The starting design is an antibody Fv that sits on a mostly helical face of its target, an anti-sigma factor antagonist from Bacteroidota.

Target: MDYSSKIDSGALILSLQGNLIGEEVGVALLKEADQAIGEGIKYCIIDINEVKYINSSGIGVLITILTKFRNQSGEVCIVNPSEHVKKLLIITKLNAIFNIESTVAEAILKLKS

Starting design: VH: QVQLVQSGAEVKKPGSSVKVSCKASGGTFGKYLIHWVRQAPGQGLEWMGGILPGLDMLDYNQRFKGRVTITADESTSTAYMELSSLRSEDTAVYYCAREIDVRFFLLVLAYWGQGTLVTVSS VL: DIVMTQTPLSLSVTPGQPASISCRSSQSLLHILGKYLLHWYLQKPGQSPQLLIYFNSKRYSGVPDRFSGSGSGTDFTLKISRVEAEDVGVYYCMQSYQVPITFGQGTKLEIK

This is the structural model for those sequences.
């Protein structure tokens, strides 16, 4: 799995690609979150448009990122989940914990409201 | 009432494979994770992996390094665990277990099958 | 992998006396929803494991109130206020905080 990161409109944007199943990539994502928090960033957008598959290890990474930002009075938004991932989020009721939007632009609006 | 009924005991030779079945009743099969846990004689419990049927979500214990294949058939409400390249150390009771609730991935293993003894001997 | 360490590994108890089993995890098991993903099982002789306590302190349906769980962070305890003959077996703690799911080594409880 690959990712890219950037800061845009006061938010950390993580764009993930491939399968979110490995703990090693999870360590890198958590480091990105910690670094952004250390710079005063309170909002994180996790773009999963290119994520085809996720398992319980991958869900754990997302929950940990959410925990990190909420501990700093911030928030996380997930954008662009595939239909497979949407079903998973609904069945597990994780859609009640995460803010989920269709685009990065909508996520920025949600997080600033 | 949730019930998990497993296939019967098996005796296998080293190098062969075994496929254990776990038929679930008393719930919506595709909605819950089915896990596989084994216990060697006189030993503790070892998680092997799990599947969420219908969403093709699989998790494996890396200790088994590709020797375990977990599948499910929603039409028969049956999960399967296949262990290949069997060794004498694989002699164990193999359990299937179902979680109580998949919500938030809290993964509480509340329902257990009766266990399937697999004996690997030359 | 999260390592789960139980103590003691064996326990011999006179009926009616209390028993206490400790479980320590190699990292915190606290989930974002405020639950500890630490669970307790009893495996009676010749039987499958059965759930006793989940989320550290919640008794599963049908479990007598003489069983209780407590603890936080990485240190957890299962207590039996008054041991009965039916409590014989091996007790396991289990973490479901992360994959792979892991169990403690087991604590064998015997009646004296």
């Amino acid at each position: 799995m690959d990712y890219s990161s950037k800061i845009d409109s006061g938010a950390l944007i993580l764009s993930l690609q491939g399968n979110l199943i490995g703990e090693e990539v999870g360590v890198a994502l958590l480091k990105e979150a910690d670094q952004a928090i250390g710079e005063g960033i309170k909002y994180c957008i996790i773009d999963i448009n290119e994520v085809k598959y996720i398992n319980s290890s991958g869900i754990g990474v997302l929950i940990t990122i959410l925990t990190k930002f909420r501990n700093q009075s911030g928030e996380v938004c997930i954008v662009n989940p595939s239909e497979h991932v949407k079903k998973l989020l609904i069945i597990t009721k994780l859609n009640a914990i995460f803010n989920i939007e269709s685009t990065v632009a909508e996520a920025i609006l949600k997080l600033k409201s | 009432q949730v019930q998990l009924v497993q296939s019967g005991a098996e005796v296998k030779k080293p190098g062969s494979s075994v496929k254990v079945s776990c038929k679930a009743s008393g719930g919506t099969f595709g909605k819950y994770l089915i896990h596989w846990v084994r216990q060697a004689p006189g030993q503790g419990l070892e998680w092997m992996g799990g599947i969420l049927p219908g969403l093709d979500m699989l998790d494996y214990n890396q200790r088994f390094k590709g020797r375990v294949t977990i599948t499910a058939d929603e039409s028969t409400s049956t999960a399967y665990m296949e262990l290949s390249s069997l060794r004498s150390e694989d002699t164990a009771v193999y359990y299937c277990a179902r979680e109580i609730d998949v919500r938030f991935f809290l993964l509480v293993l509340a329902y257990w099958g009766q266990g399937t003894l697999v004996t690997v001997s030359s | 992998d999260i390592v789960m360490t139980q103590t003691p590994l064996s326990l011999s108890v006179t009926p009616g006396q209390p028993a206490s089993i400790s479980c320590r995890s190699s990292q915190s098991l606290l989930h974002i929803l405020g639950k500890y993903l630490l669970h307790w099982y009893l495996q009676k002789p010749g039987q499958s494991p059965q759930l006793l306590i989940y989320f550290n302190s919640k008794r599963y349906s049908g479990v007598p109130d003489r069983f209780s769980g407590s603890g936080s962070g990485t240190d957890f305890t299962l207590k039996i206020s008054r041991v009965e003959a039916e409590d014989v077996g091996v007790y396991y703690c289990m973490q479901s905080y992360q994959v792979p799911i892991t169990f403690g080594q087991g604590t064998k409880l015997e009646i004296k």

Numbering is sequential along each chain, and residues marked VH or VL belong to the antibody. Every structure and change in binding described here is computed, and none is measured.

In CDR-H2, VH Leu55 lies against the target helix carrying His84, Lys87, Leu88 and Ile91, while VH residues 56 to 59 follow target Tyr53, Asn55 and Ser56. CDR-H3 sets VH Phe104 and Phe105 around target Thr92 and Leu94. From CDR-L1, VL Ile32 rests on target Ile63, Leu66 and Thr67.

## Round 1: VH Phe104Met

VH Phe104Met is predicted to weaken binding sharply. The phenylalanine lies against target Lys93, Leu94 and Ile97 and makes a main-chain hydrogen bond with Thr92. The methionine variant cannot be placed reliably, which suggests that a flexible hydrophobic chain is no substitute for the ring.

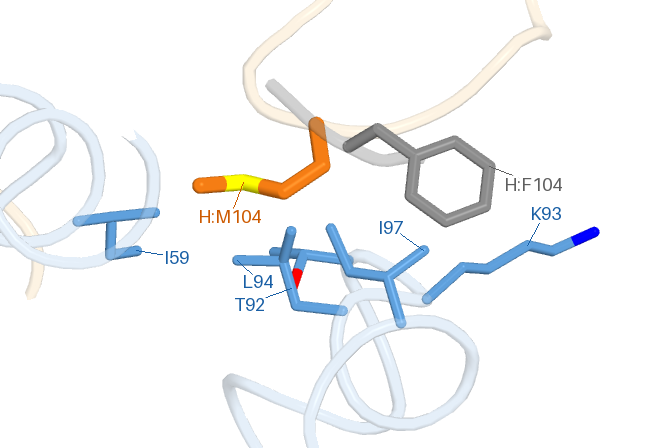
VH Phe104Met near target Thr92, Lys93, Leu94 and Ile97, with the old side chain gray, the new one orange and target residues blue. Throughout, dashed lines are the polar contacts of just the one model drawn; a bond that most other predictions lack is treated as absent in the text.

## Round 2: VH Leu55Val

With VH Leu55Val, predicted binding is stronger, and this becomes the running best. Valine keeps leucine's packing against target Lys87 and Leu88, gives up that against His84 and Ile91, and adds a backbone hydrogen bond to His84. The shorter, beta-branched side chain may let the main chain settle closer to the helix.

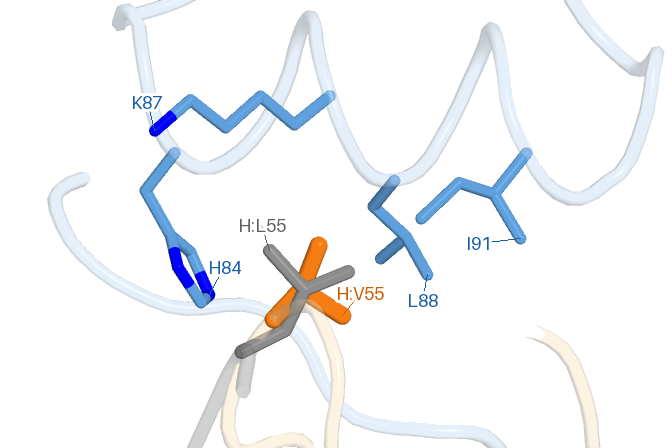
VH Leu55Val beside target His84, Lys87, Leu88 and Ile91.

## Round 3: VH Phe105Asp

The VH Phe105Asp variant is predicted to bind far worse than the running best. The ring occupies a largely nonpolar patch formed by target Ser56, Ile59, Thr92 and Leu94. Aspartate yields no dependable model of the complex, plausibly because burying a charge there is costly.

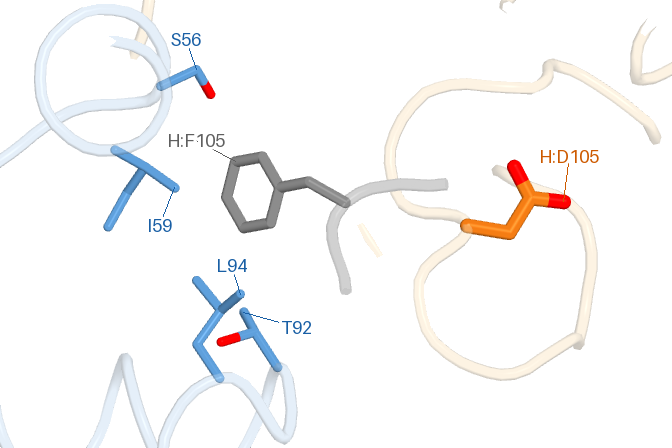
VH Phe105Asp laid onto the earlier design's pose, with target Ser56, Ile59, Thr92 and Leu94.

## Round 4: VH Leu107Lys

VH Leu107Lys leaves predicted binding about the same, so the running best stands. Leucine has no lasting contact with the target, whereas lysine hydrogen-bonds to its Ser56. CDR-H2 gains hydrogen bonds to target Asn55 and Ser57, but VL Val99 comes away from target Ser56 and Ser57, so gains and losses may cancel.

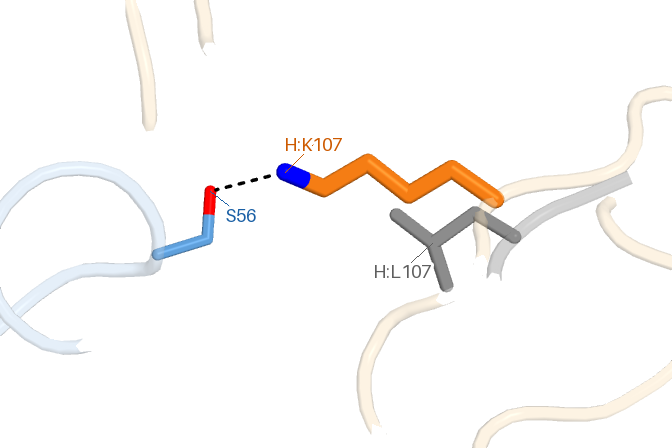
VH Leu107Lys beside target Ser56.

## Round 5: VH Asp56Glu

Predicted binding is essentially unchanged by VH Asp56Glu, which is not kept. Both acids only graze target Tyr53, and the extra methylene finds nothing new to touch.

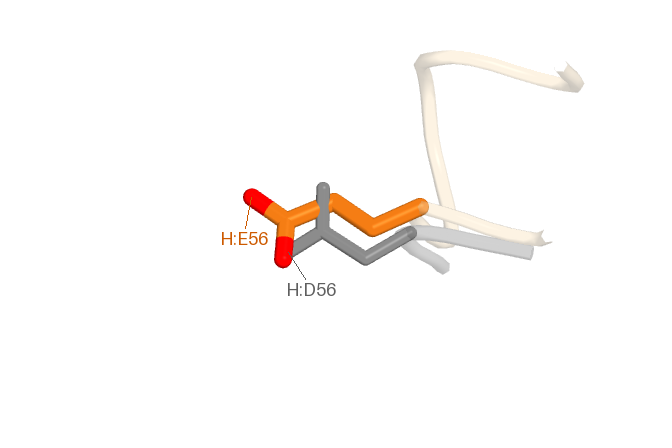
VH Asp56Glu, with no target residue close enough to draw.

## Round 6: VH Gly54Ala

VH Gly54Ala is predicted to strengthen binding and joins the running best. Glycine makes no consistent contact, while alanine forms a backbone hydrogen bond to target Lys87. A methyl group cannot make that bond itself, so it probably acts by restricting the loop's conformation.

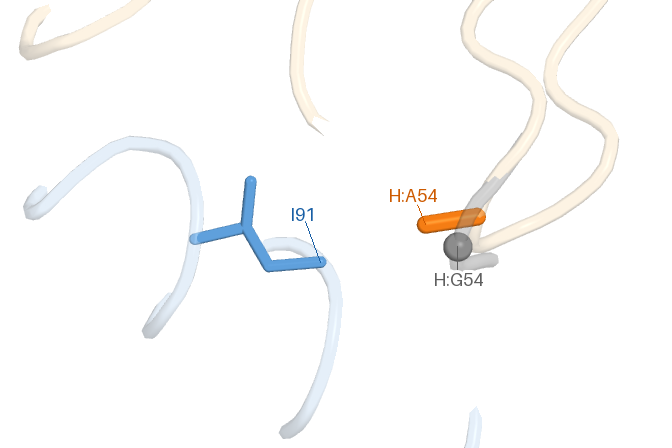
VH Gly54Ala near target Ile91.

## Round 7: VH Phe105Tyr

Predicted binding is weaker with VH Phe105Tyr. Tyrosine stays against target Ser56 and Ile59, hydrogen-bonds to the Ser56 backbone and reaches Ile63, but loses Thr92 and Leu94. Accommodating the hydroxyl seems to draw the ring away from packing worth more than the new bond.

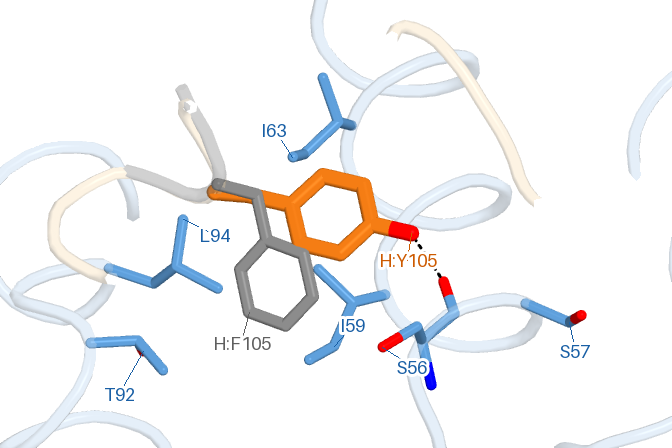
VH Phe105Tyr among target Ser56, Ile59, Ile63, Thr92 and Leu94.

## Round 8: VH Phe104Asp

VH Phe104Asp makes predicted binding much weaker. The main-chain bond to target Thr92 and the packing against Ile97 disappear, and aspartate merely brushes Lys93. Taken with the methionine result, this suggests that the ring helps hold the backbone in position for that bond.

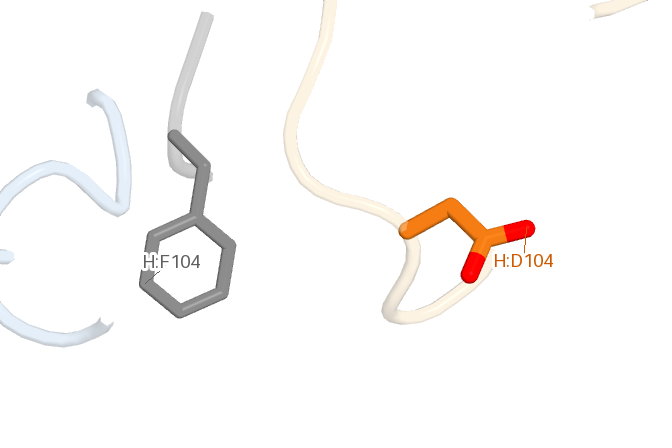
VH Phe104Asp, with the old binder laid onto the new pose and no target residue near enough to draw.

## Round 9: VH Phe105Leu

The design with VH Phe105Leu is predicted to bind better and becomes the running best. Leucine retains the ring's contacts with target Ser56, Ile59, Thr92 and Leu94. Nearby, VL Leu33 now meets target Ile97, while VH Val102 leaves target Thr92 and VL Val99 leaves target Ser56. A smaller hydrophobe may fill the same patch while letting the neighbouring loops seat better.

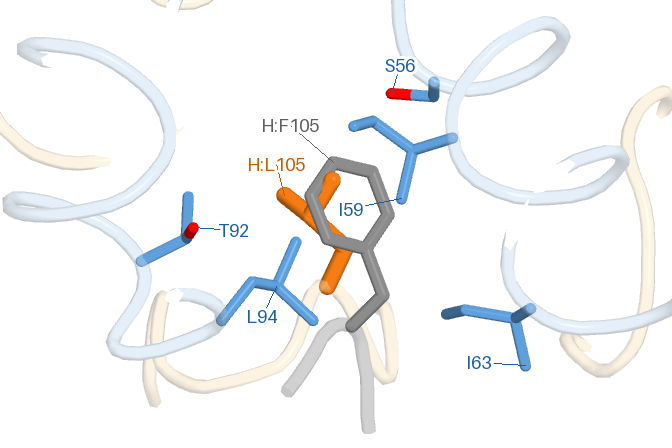
VH Phe105Leu among target Ser56, Ile59, Ile63, Thr92 and Leu94.

## Round 10: VH Ala54Leu

VH Ala54Leu makes little difference to predicted binding, and alanine stays. Leucine exchanges the backbone hydrogen bond to target Lys87 for packing against Ile91. The trade may be even, or what counts may simply be having a residue less flexible than glycine.

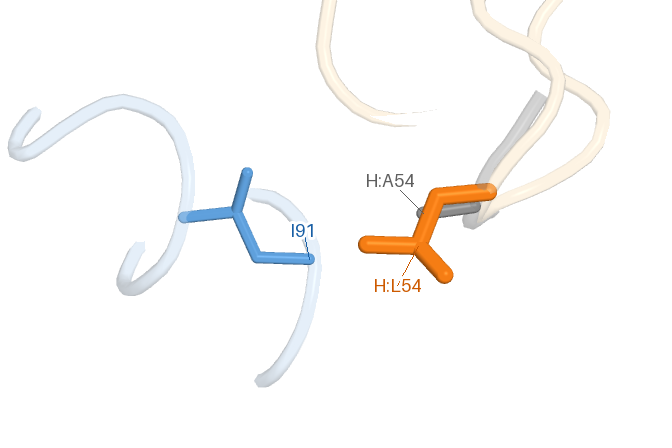
VH Ala54Leu beside target Ile91.

## Round 11: VH Leu105Asp

VH Leu105Asp is predicted to weaken binding greatly. Aspartate still touches target Leu94 but loses Ser56, Ile59 and Thr92, and CDR-H2 loses backbone hydrogen bonds to target Tyr53 and Asn55. As in round 3, a short, charged side chain appears ill suited to this patch.

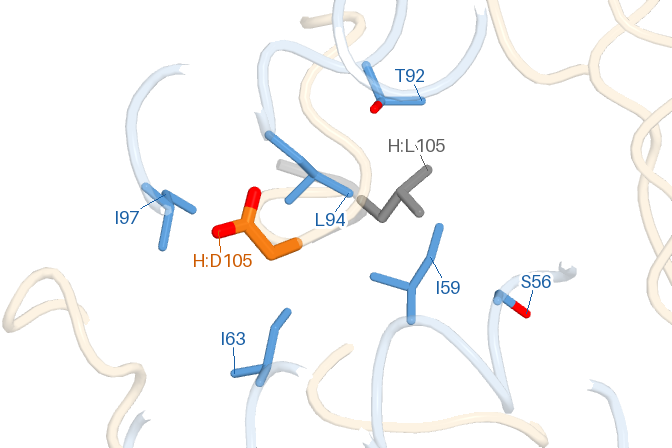
VH Leu105Asp among target Ser56, Ile59, Thr92 and Leu94.

## Round 12: VL Leu33Trp

With VL Leu33Trp, the design is predicted to bind far worse. Both side chains lie against target Ile97, so the contacts do not explain the drop. The indole may be too bulky for the space.

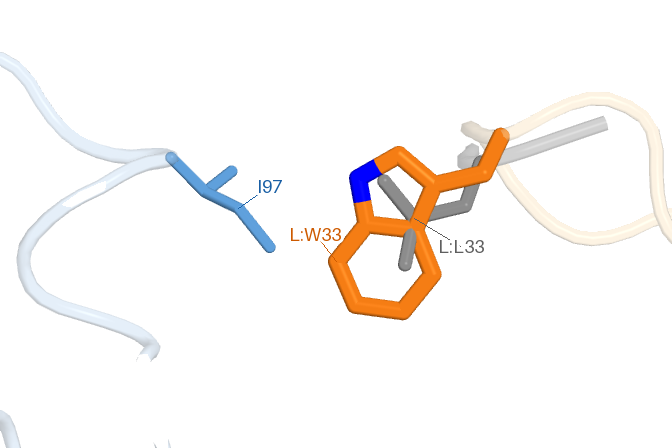
VL Leu33Trp beside target Ile97.

## Round 13: VH Leu107Lys

On the present background, VH Leu107Lys is predicted to strengthen binding and enters the running best. Lysine again replaces a disengaged leucine and hydrogen-bonds to target Ser56, while VH Asp56 loses its backbone bond to target Tyr53.

Since round 4 the design has acquired VH Gly54Ala + Phe105Leu, and VL Val99 has already left target Ser56. Lysine may therefore have less to displace, though neither mutation can be singled out as the cause.

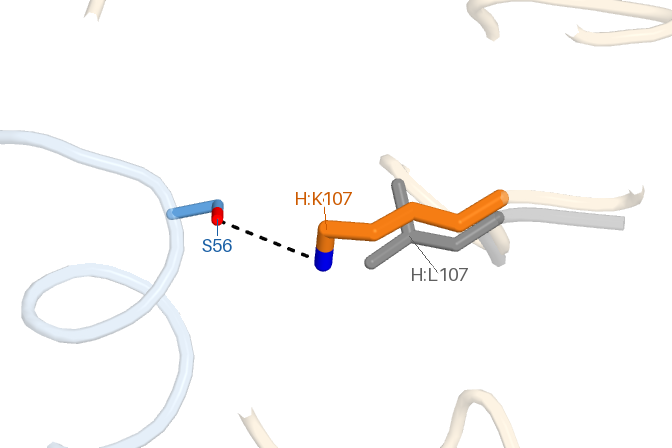
VH Leu107Lys next to target Ser56.

## Round 14: VH Leu105Val

Predicted binding is weaker after VH Leu105Val. Valine keeps target Thr92 but no longer touches Ser56, Ile59 or Leu94. Although hydrophobic, it is apparently too short to span the patch.

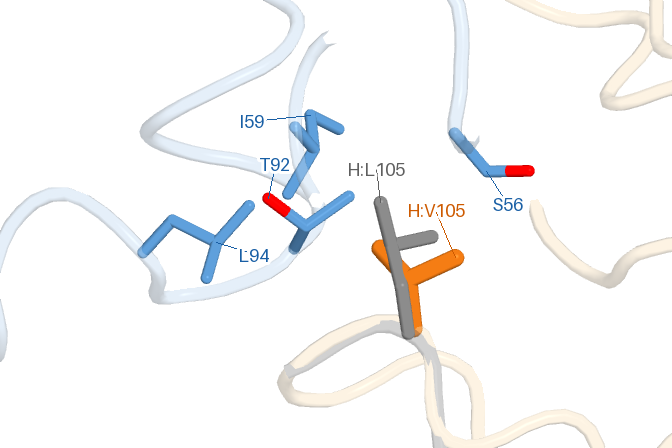
VH Leu105Val among target Ser56, Ile59, Thr92 and Leu94.

## Round 15: VL Leu33Asp

VL Leu33Asp is predicted to weaken binding. Leucine's contact with target Ile97 is lost, and VH Asp59 loses its packing against target Asn55 and its hydrogen bonds to Ser57. A carboxylate is a poor partner for isoleucine, and new VH contacts with target His84, Thr92 and Leu94 do not seem to compensate.

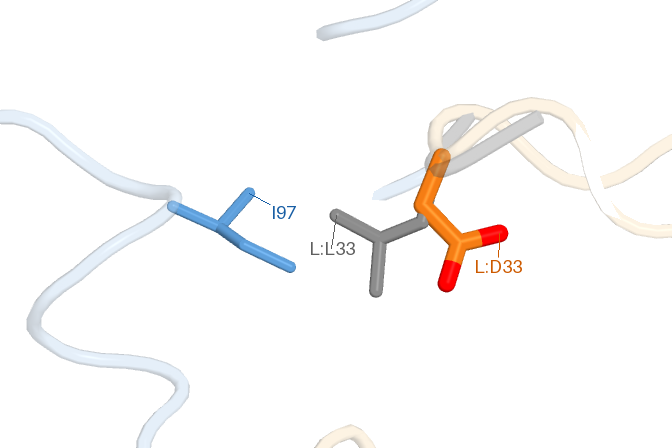
VL Leu33Asp near target Ile97.

## Round 16: VH Leu52Thr

The VH Leu52Thr variant is predicted to bind worse. Leucine only skims target Leu88 and Thr92, and threonine makes no persistent contact. So small a loss hardly explains the result, though leucine may also support the shape of CDR-H2.

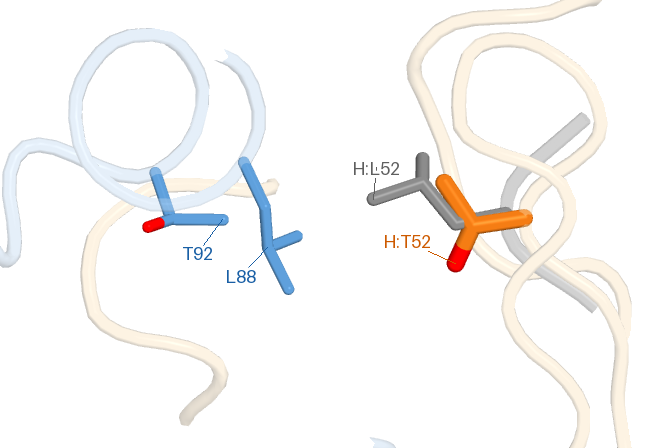
VH Leu52Thr near target Leu88 and Thr92.

## The best design and what the target wants

The best of the series is the round 13 design, VH Gly54Ala + Leu55Val + Phe105Leu + Leu107Lys. It is predicted to bind far better than the start, with a confidently modelled interface.

Final design: VH: QVQLVQSGAEVKKPGSSVKVSCKASGGTFGKYLIHWVRQAPGQGLEWMGGILPAVDMLDYNQRFKGRVTITADESTSTAYMELSSLRSEDTAVYYCAREIDVRFLLKVLAYWGQGTLVTVSS VL: DIVMTQTPLSLSVTPGQPASISCRSSQSLLHILGKYLLHWYLQKPGQSPQLLIYFNSKRYSGVPDRFSGSGSGTDFTLKISRVEAEDVGVYYCMQSYQVPITFGQGTKLEIK

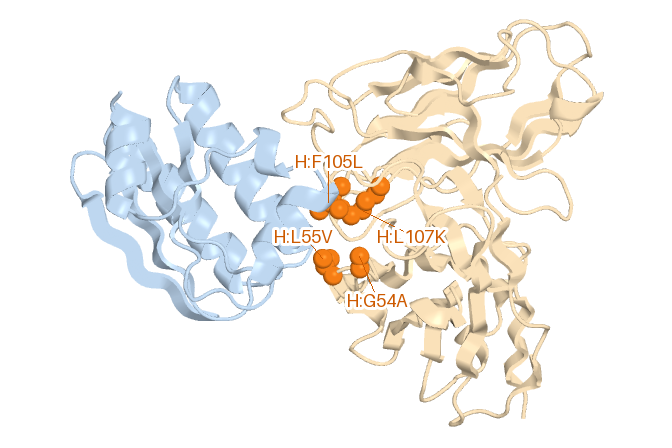
The whole final complex, with the target pale blue, the binder pale orange and side chains that differ from the start as orange spheres.

The predictions favor a hydrophobic centre with closely matched side chains. At VH 104 they prefer phenylalanine, lying against target Lys93 and Ile97 with its backbone bonded to Thr92. At VH 105, leucine serves best across target Ser56, Ile59, Thr92 and Leu94, ahead of phenylalanine, the more polar tyrosine and the shorter valine. Leucine is also preferred at VL 33, against target Ile97, and at VH 52.

Around that centre, they favor alanine or leucine over glycine at VH 54, and valine at VH 55 against target Lys87 and Leu88. Lysine at VH 107 offers target Ser56 a hydrogen bond, though its benefit depends on the surrounding design. VH Met57, Leu58 and Asp59 engage the target between Tyr53 and Ser57, and VL Ile32 rests on the target's Ile63 helix, but these positions are never varied.

The substitutions to avoid most, by these predictions, are aspartate at VH 104 or 105, methionine at VH 104 and tryptophan at VL 33, where aspartate is also disfavored.